# Shaping an antibody Fv against photoactive yellow protein

How does an antibody grip a surface that mixes charged, polar and hydrophobic groups? On photoactive yellow protein from Hyphomicrobiales, the site consists mainly of β-strands and of loops at both ends of the chain. Leucine and valine lie beside glutamine, glutamate and arginine, so a binder must cover nonpolar atoms without stranding polar ones away from water. All structures and binding effects described here are computed, and none is measured.

Target sequence: MNTVDFHDSDLARTIEQLAPEQIDALPFGVIKLDGNGIVTVFNRTEAIESGYKSRPALGLDFFLQVAPCMGQPEFRGRIEQARQLGRVDIELGWVGDFSDINRSLQVRIQSASDGSLWIFNLRDHA

Starting Fv: VH: QVQLQESGPGLVAPSQSLSITCTVSGFSIKKKTLNWVRQPPGKGLEWLGMILGDVVTSYNSALKSRLSISKDNSKSQVFLKMNSLHTDDTARYYCARSRKFALVYWGQGTTVTVSS VL: DIVLTQSPASLSASVGETVTITCRASGNVYGMLAWYQQKQGKSPQLLVYYASRLADGVPSRFSGSGSGTQYSLKINSLQPDDFGSYYCQHLLFRRTFGGGTKLEIK

Structure prediction before any mutation:
């Protein structure tokens, strides 16, 4: 498998070229949301590293049912503001994770080519 | 007893390519983040890039077109390649392991001089 | 890309003094900021990560603070071993360094 440049200007486009098995093997979390915030992709790394484990995620409302900690007004407001400007491309730091409130994440959020939303979660490793 | 040790060519001509090896002991590089940093003589630190696992890389945006980072897990080695060298690429080159995204373990560095 | 501006570029101080070095980011780094010390001819050493958390073995006279775009490293009661160069680095994706601060004995 070719390398993935996490800082590519359009990481979403790179991810969209991967097979589902390749997305599951990435060393960072990958989530895709449709226009209503419903989860359509939730890769294996996100499930393991977040502590979400084997619970179902596909078809659920991300901000209400999967990751309510990311449903905070500041986080959602950043996304909505960018969406109103026509394209989402956000890089931010986040403290707090489903299984570890002290874990730091680097979060990248980008518009998908179909108008959906990609969320990429890079966690520190031991 | 963590050790990172860089080895490189010392002197390289302009327009040629640079290859530096970071040899690691005291931990497995397989699932860790390894970084390259350089420091020109008398100047500050410049982050060059990183590799996480086998497939994820990130590079300094100004240098991205000339850089490649790869590794060999079985030899416990990480490689930096830089193409199209200029005299401005003269620097001490470090490898470093990050934890909590910060650069925790550093090699001693190796000096590369780019000169005719 | 986020640019870090350190100030001052150099500073002279005496043993026993307290000094503060600042690092301003061109955009929010969300507390994802580290400080390093580099003594002449040596590799850098991590002092602080996540703006305010001390690395293992770092004396408590070092402290980091800040949020958003403004960060500081404070060194209380300077010791002879504290003279050298200090660098901030943001930890948000492309991990660029500030330009450095040289701390010299007065």
């Amino acid at each position: 498998m070719n390398t993935v440049d996490f800082h590519d200007s359009d990481l979403a486009r790179t991810i969209e070229q991967l097979a589902p098995e390749q997305i599951d093997a990435l060393p960072f979390g990958v989530i895709k949301l449709d226009g209503n915030g419903i989860v359509t992709v939730f890769n294996r790394t996100e499930a393991i590293e977040s502590g979400y484990k084997s619970r179902p995620a596909l078809g659920l409302d991300f901000f209400l049912q999967v990751a309510p900690c990311m449903g905070q007004p500041e986080f959602r407001g950043r996304i909505e503001q960018a969406r109103q400007l026509g394209r989402v491309d956000i890089e931010l730091g986040w403290v707090g994770d489903f299984s570890d409130i002290n874990r730091s994440l680097q979060v990248r959020i980008q518009s998908a080519s179909d108008g959906s939303l990609w969320i990429f979660n890079l966690r520190d490793h031991a | 007893q963590v050790q990172l040790q860089e080895s490189g060519p010392g002197l390289v001509a302009p327009s040629q390519s640079l290859s530096i090896t970071c040899t690691v002991s005291g931990f497995s590089i397989k699932k860790k983040t390894l970084n390259w940093v350089r420091q020109p003589p008398g100047k500050g630190l410049e982050w060059l890039g990183m590799i996480l696992g086998d497939v994820v890389t990130s590079y300094n945006s100004a240098l991205k077109s000339r850089l490649s980072i790869s590794k060999d897990n079985s030899k416990s080695q990480v490689f930096l390649k830089m193409n199209s060298l200029h005299t401005d690429d003269t620097a001490r080159y470090y490898c470093a392991r990050s934890r909590k995204f910060a650069l925790v373990y550093w090699g001693q560095g190796t000096t590369v001089t780019v000169s005719s | 890309d986020i640019v870090l501006t350190q100030s001052p570029a150099s500073l002279s101080a005496s043993v026993g003094e307290t000094v503060t070095i600042t690092c301003r980011a061109s955009g929010n780094v969300y507390g994802m900021l580290a400080w390093y010390q580099q003594k002449q001819g040596k590799s850098p050493q991590l002092l602080v990560y996540y703006a305010s958390r001390l690395a293992d073995g770092v004396p408590s006279r070092f402290s980091g603070s800040g949020s958003g775009t403004q960060y500081s490293l404070k060194i209380n009661s300077l010791q002879p071993d504290d003279f050298g160069s200090y660098y901030c680095q943001h930890l948000l994706f492309r991990r660029t360094f500030g330009g450095g601060t040289k701390l010299e004995i007065k």

The prefixes H: and L: mark the binder's heavy and light chains, and target residues carry no prefix. Numbering is sequential along each chain. Each round modifies the template, meaning the best design so far.

## Round 1: L:L92S and L:F93L

For this double variant, we expect weaker binding than the template's. In the starting CDR-L3, L:L92 rests against target L92 and Q106, while L:F93 touches target F6, H7, E91, Q106 and V107. The variant cannot be placed reliably on the target. Lost nonpolar surface is a plausible cause, but the two effects cannot be separated.

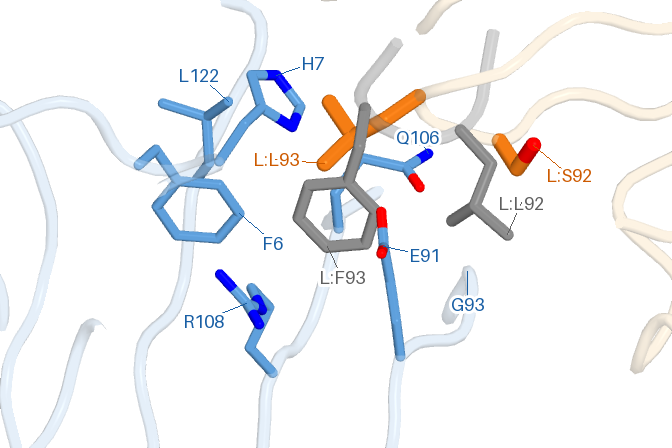
L:L92S and L:F93L beside target F6, H7, E91 and Q106, with old side chains gray, new ones orange and target residues blue. The close-ups each come from a single predicted structure, whose polar contacts are dashed; the description keeps to bonds found in a majority of the models.

## Round 2: L:Y30R

Swapped into the template, L:Y30R impairs predicted binding. The CDR-L1 tyrosine hydrogen-bonds to target R78 and lies against target L92 and G93. The new contacts are uncertain, but arginine may bring an unwelcome positive charge near R78.

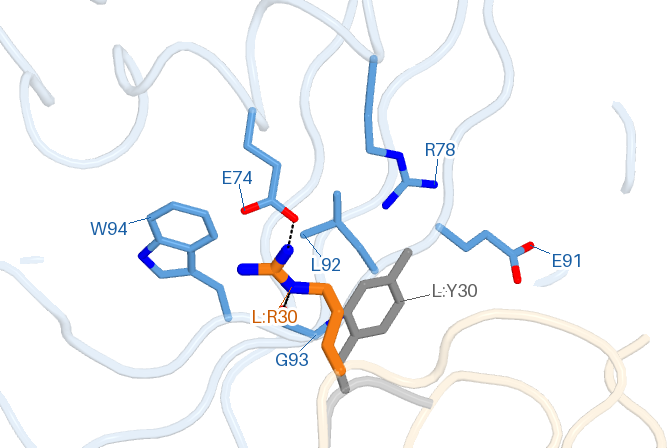
L:Y30R with target R78, L92 and G93.

## Round 3: L:F93H

The computed effect of L:F93H is to reduce binding. Phenylalanine here bridges the target's N-terminal loop and its strands. Histidine is smaller and more polar, so it probably fills that junction less well, although no dependable structure confirms this.

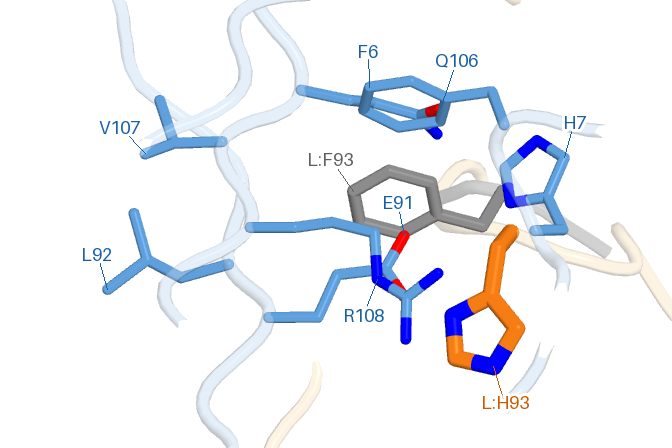
L:F93H among target F6, H7, E91, Q106 and V107.

## Round 4: L:R94F

The L:R94F variant underperforms the template in predicted binding. The arginine lies against target H7 and hydrogen-bonds to its backbone. A phenyl ring cannot donate that bond, a possible explanation given that the variant's position is unresolved.

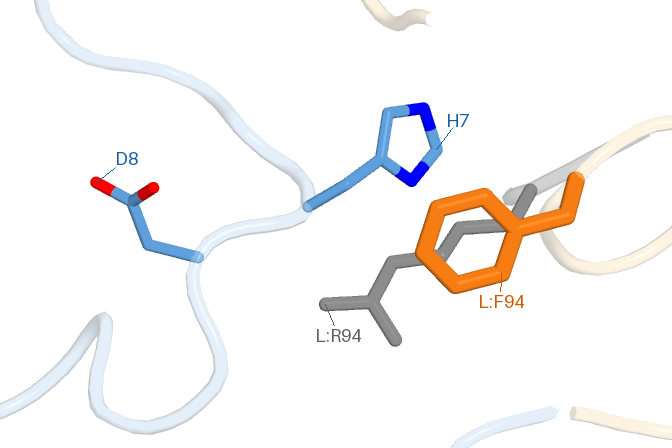
L:R94F near target H7 and D8.

## Round 5: H:F101T and L:L91I

For this pair, binding is expected to be weaker than the template's. H:F101, in CDR-H3, covers target S104, Q106, L122, R123 and D124, and L:L91 makes a backbone hydrogen bond to Q106. Threonine may cover too little, or β-branched isoleucine may distort the light-chain loop. The modelled complex is too uncertain to decide.

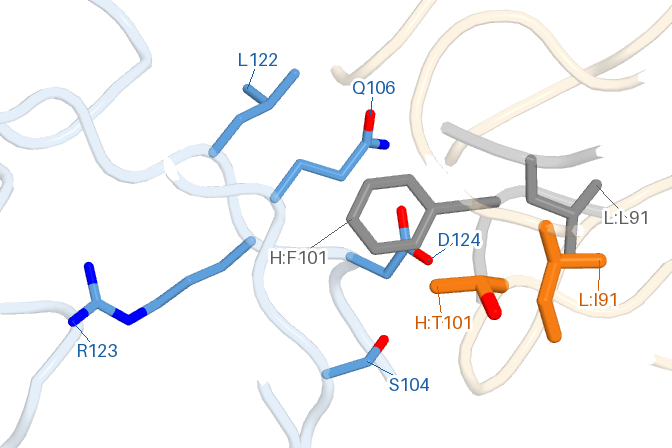
H:F101T and L:L91I with target Q106, L122 and D124.

## Round 6: H:F101Y and L:R94N

Introduced together, these substitutions impair modelled binding. Tyrosine adds a hydroxyl to the ring facing target L122 and its neighbors, while asparagine shortens and neutralizes the side chain reaching target H7. No clear binding mode emerges, and either could be responsible.

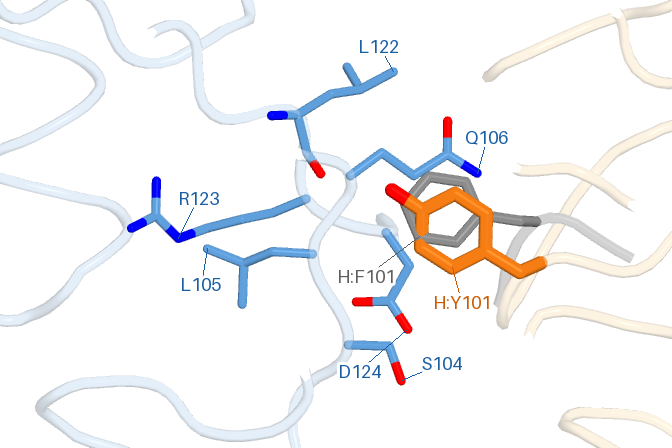
H:F101Y laid onto the template's pose, near target Q106, L122 and D124.

## Round 7: H:L52D

What H:L52D does to predicted binding is reduce it. This CDR-H2 leucine meets the nonpolar ring of target P27. The aspartate's contacts are unknown, but proline offers little to repay the cost of desolvating a carboxylate.

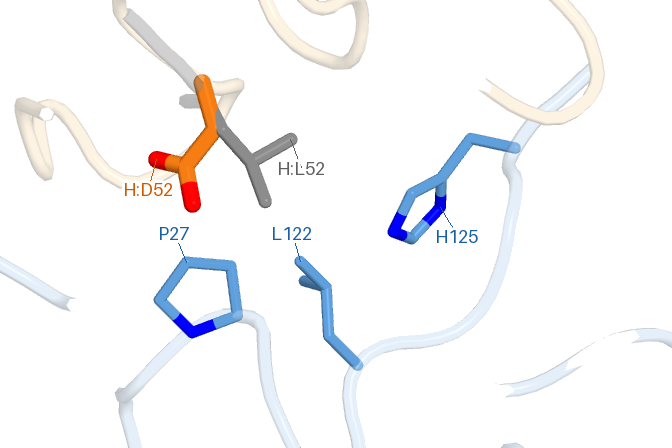
H:L52D laid onto the template's pose, near target P27, L122 and H125.

## Round 8: L:L92A

Computed binding of the L:L92A variant falls short of the template's. Although the variant has no trustworthy placement, a methyl group presumably cannot replace leucine against target L92 and Q106. Unlike round 1, this round isolates the position and suggests that its bulk matters.

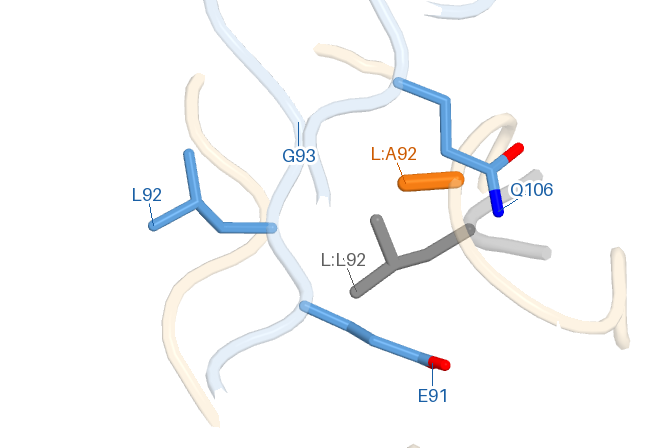
L:L92A opposite target E91, L92 and Q106.

## Round 9: H:V55L and H:F101G

Here we expect weaker binding than the template's. H:V55 touches target M1 and pairs its backbone with that of target V4. Leucine enlarges this residue, while glycine removes the whole H:F101 side chain. The missing ring is a likely liability, but the geometry is unsettled and neither substitution is tested alone.

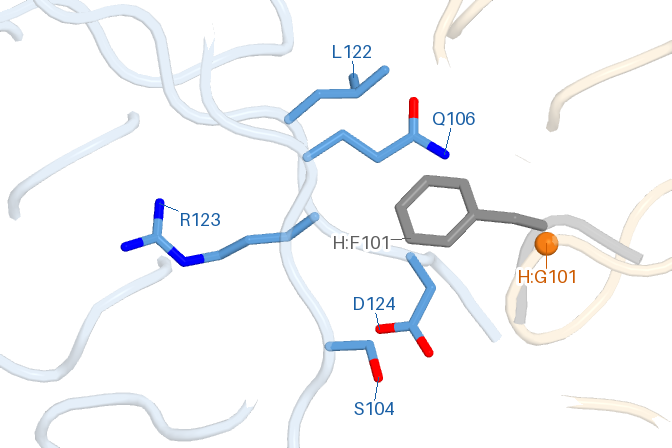
H:F101G laid onto the template's pose, near target Q106, L122 and R123.

## Round 10: H:R97Q

Placed in the template, H:R97Q is predicted to impair binding. The CDR-H3 arginine hydrogen-bonds to the backbone of A126, the target's last residue. Shorter, neutral glutamine may suit the chain end less well, though its contacts cannot be assigned.

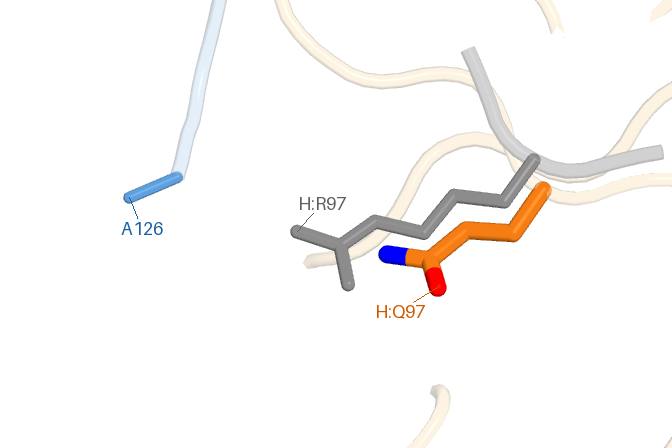
H:R97Q beside target A126.

## Round 11: L:R94G

Relative to the template, L:R94G reduces computed binding. Glycine leaves no side chain to meet target H7, and the complex is poorly defined. Together with round 4, this suggests that arginine's reach or polarity is useful. The starting design remains the template.

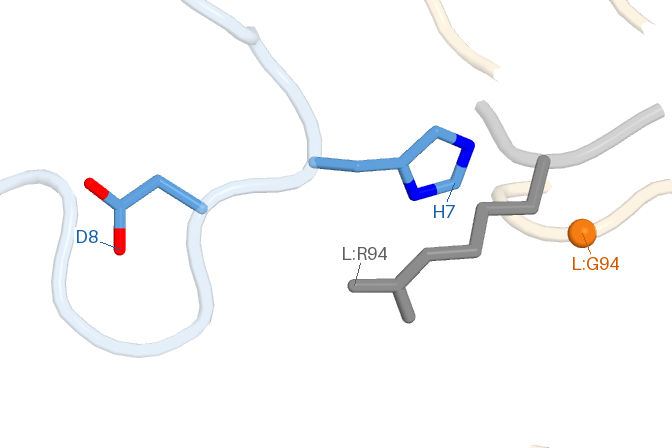
L:R94G near target H7 and D8.

## Round 12: L:M32F

The L:M32F variant far outperforms the template in predicted binding. Methionine in CDR-L1 contacts target S104 and Q106, and phenylalanine keeps both while adding G93. A flat, rigid ring probably covers these strands more fully and loses less conformational freedom on binding. L:M32F is carried forward.

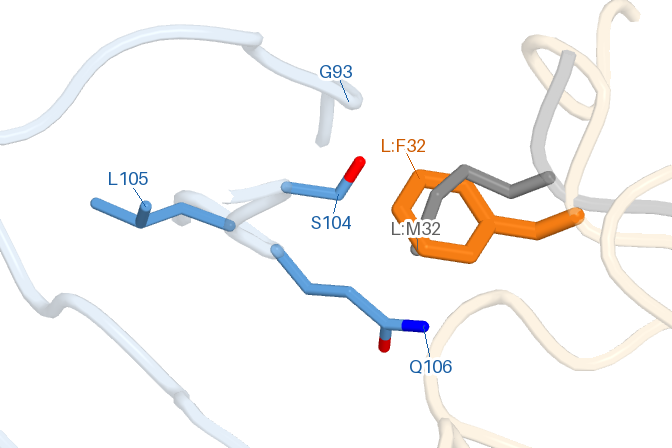
L:M32F against target G93, S104 and Q106.

## Round 13: H:T57V and H:F101W

For this pair, we expect stronger binding than the template's. Valine preserves threonine's backbone hydrogen bonds with target V4 and F6 and adds contact with D5. Tryptophan meets the same target residues as the template's phenylalanine (Q106, L122, R123 and D124) with a broader ring.

Elsewhere, L:Y50 gains a hydrogen bond to target S104, and L:F32 loses contact with G93. Fuller packing may explain the gain, but neither substitution can be credited alone. Both enter the template.

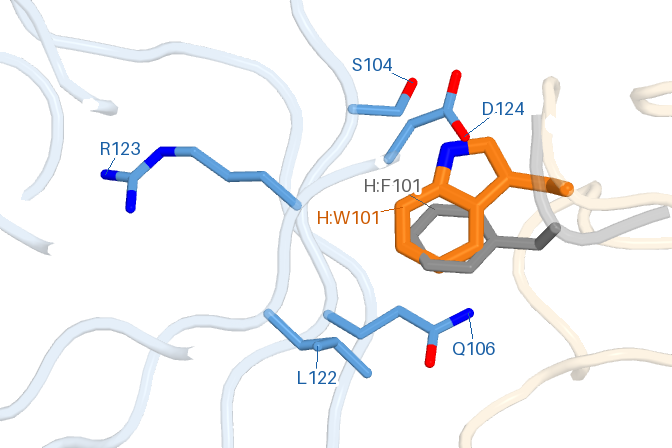
H:F101W against target Q106, L122, R123 and D124.

## Round 14: L:L92F

Swapped into the template, L:L92F boosts modelled binding. The leucine at this stage touches only target Q106, whereas phenylalanine also reaches target E91 and L92. A backbone hydrogen bond to target H7 passes from L:R94 to L:F93. Wider coverage of the strands would fit both this gain and the losses in the alanine and serine variants. The substitution is kept.

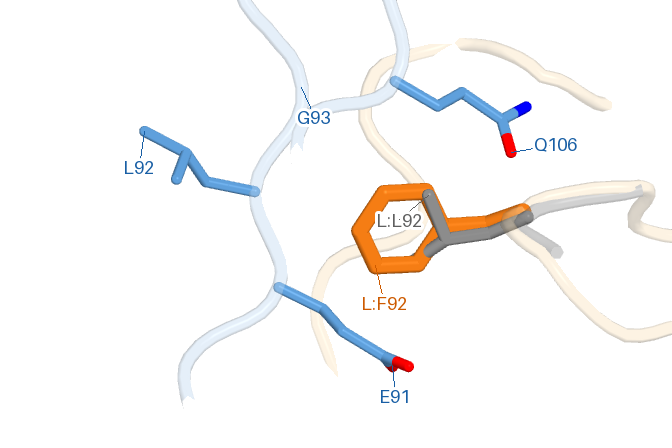
L:L92F across target E91, L92 and Q106.

## Round 15: H:L52D

In this template, the predicted effect of H:L52D is to reduce binding greatly. Aspartate trades leucine's contact with target P27 for a hydrogen bond to target H125. Meanwhile, H:V57 loses its contact with target D5 and its backbone bond to F6, and L:F93 parts from target V107. One new polar bond apparently cannot repay these losses, and leucine stays.

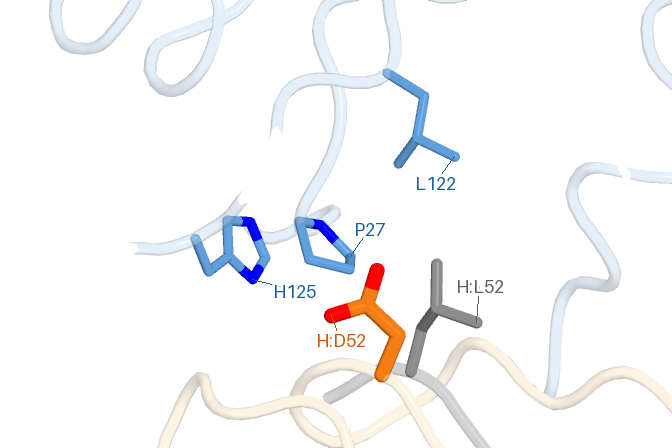
H:L52D with target P27, L122 and H125.

## Round 16: L:F32L

The L:F32L variant falls far below the template in computed binding. Phenylalanine spans target S104 and Q106, but leucine retains only Q106. A new contact between H:L52 and target L122 does not compensate. Since methionine also fares worse than phenylalanine, ring shape seems to matter beyond hydrophobicity. The template is unchanged.

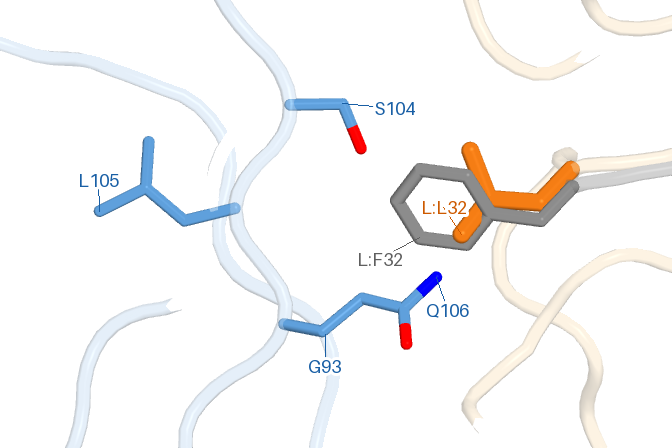
L:F32L beside target G93, S104 and Q106.

## The resulting design

The best design is that of round 14, carrying H:T57V, H:F101W, L:M32F and L:L92F. Its interface is modelled with confidence, and its predicted binding is far better than the starting design's.

Final Fv: VH: QVQLQESGPGLVAPSQSLSITCTVSGFSIKKKTLNWVRQPPGKGLEWLGMILGDVVVSYNSALKSRLSISKDNSKSQVFLKMNSLHTDDTARYYCARSRKWALVYWGQGTTVTVSS VL: DIVLTQSPASLSASVGETVTITCRASGNVYGFLAWYQQKQGKSPQLLVYYASRLADGVPSRFSGSGSGTQYSLKINSLQPDDFGSYYCQHLFFRRTFGGGTKLEIK

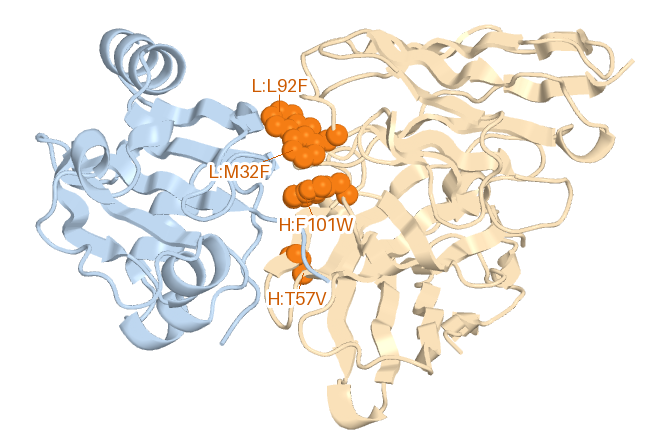
The final complex, with the target pale blue, the binder pale orange and the substituted side chains as orange spheres.

## What this target wants from a binder

The predictions favor broad aromatic side chains around target Q106: phenylalanine at L:32, L:92 and L:93, with tyrosine nearby at L:30. Tryptophan at H:101 and valine at H:57 are favored as a pair.

Around this center, the preferred design pairs the backbones of H:55 and H:57 with the target's N-terminal loop and keeps nonpolar leucine at H:52 against target P27. Long arginine side chains at H:97 and L:94 reach target A126 and H7, respectively.

The predictions argue against shrinking the central side chains, replacing those arginines, or introducing aspartate at H:52 or arginine at L:30.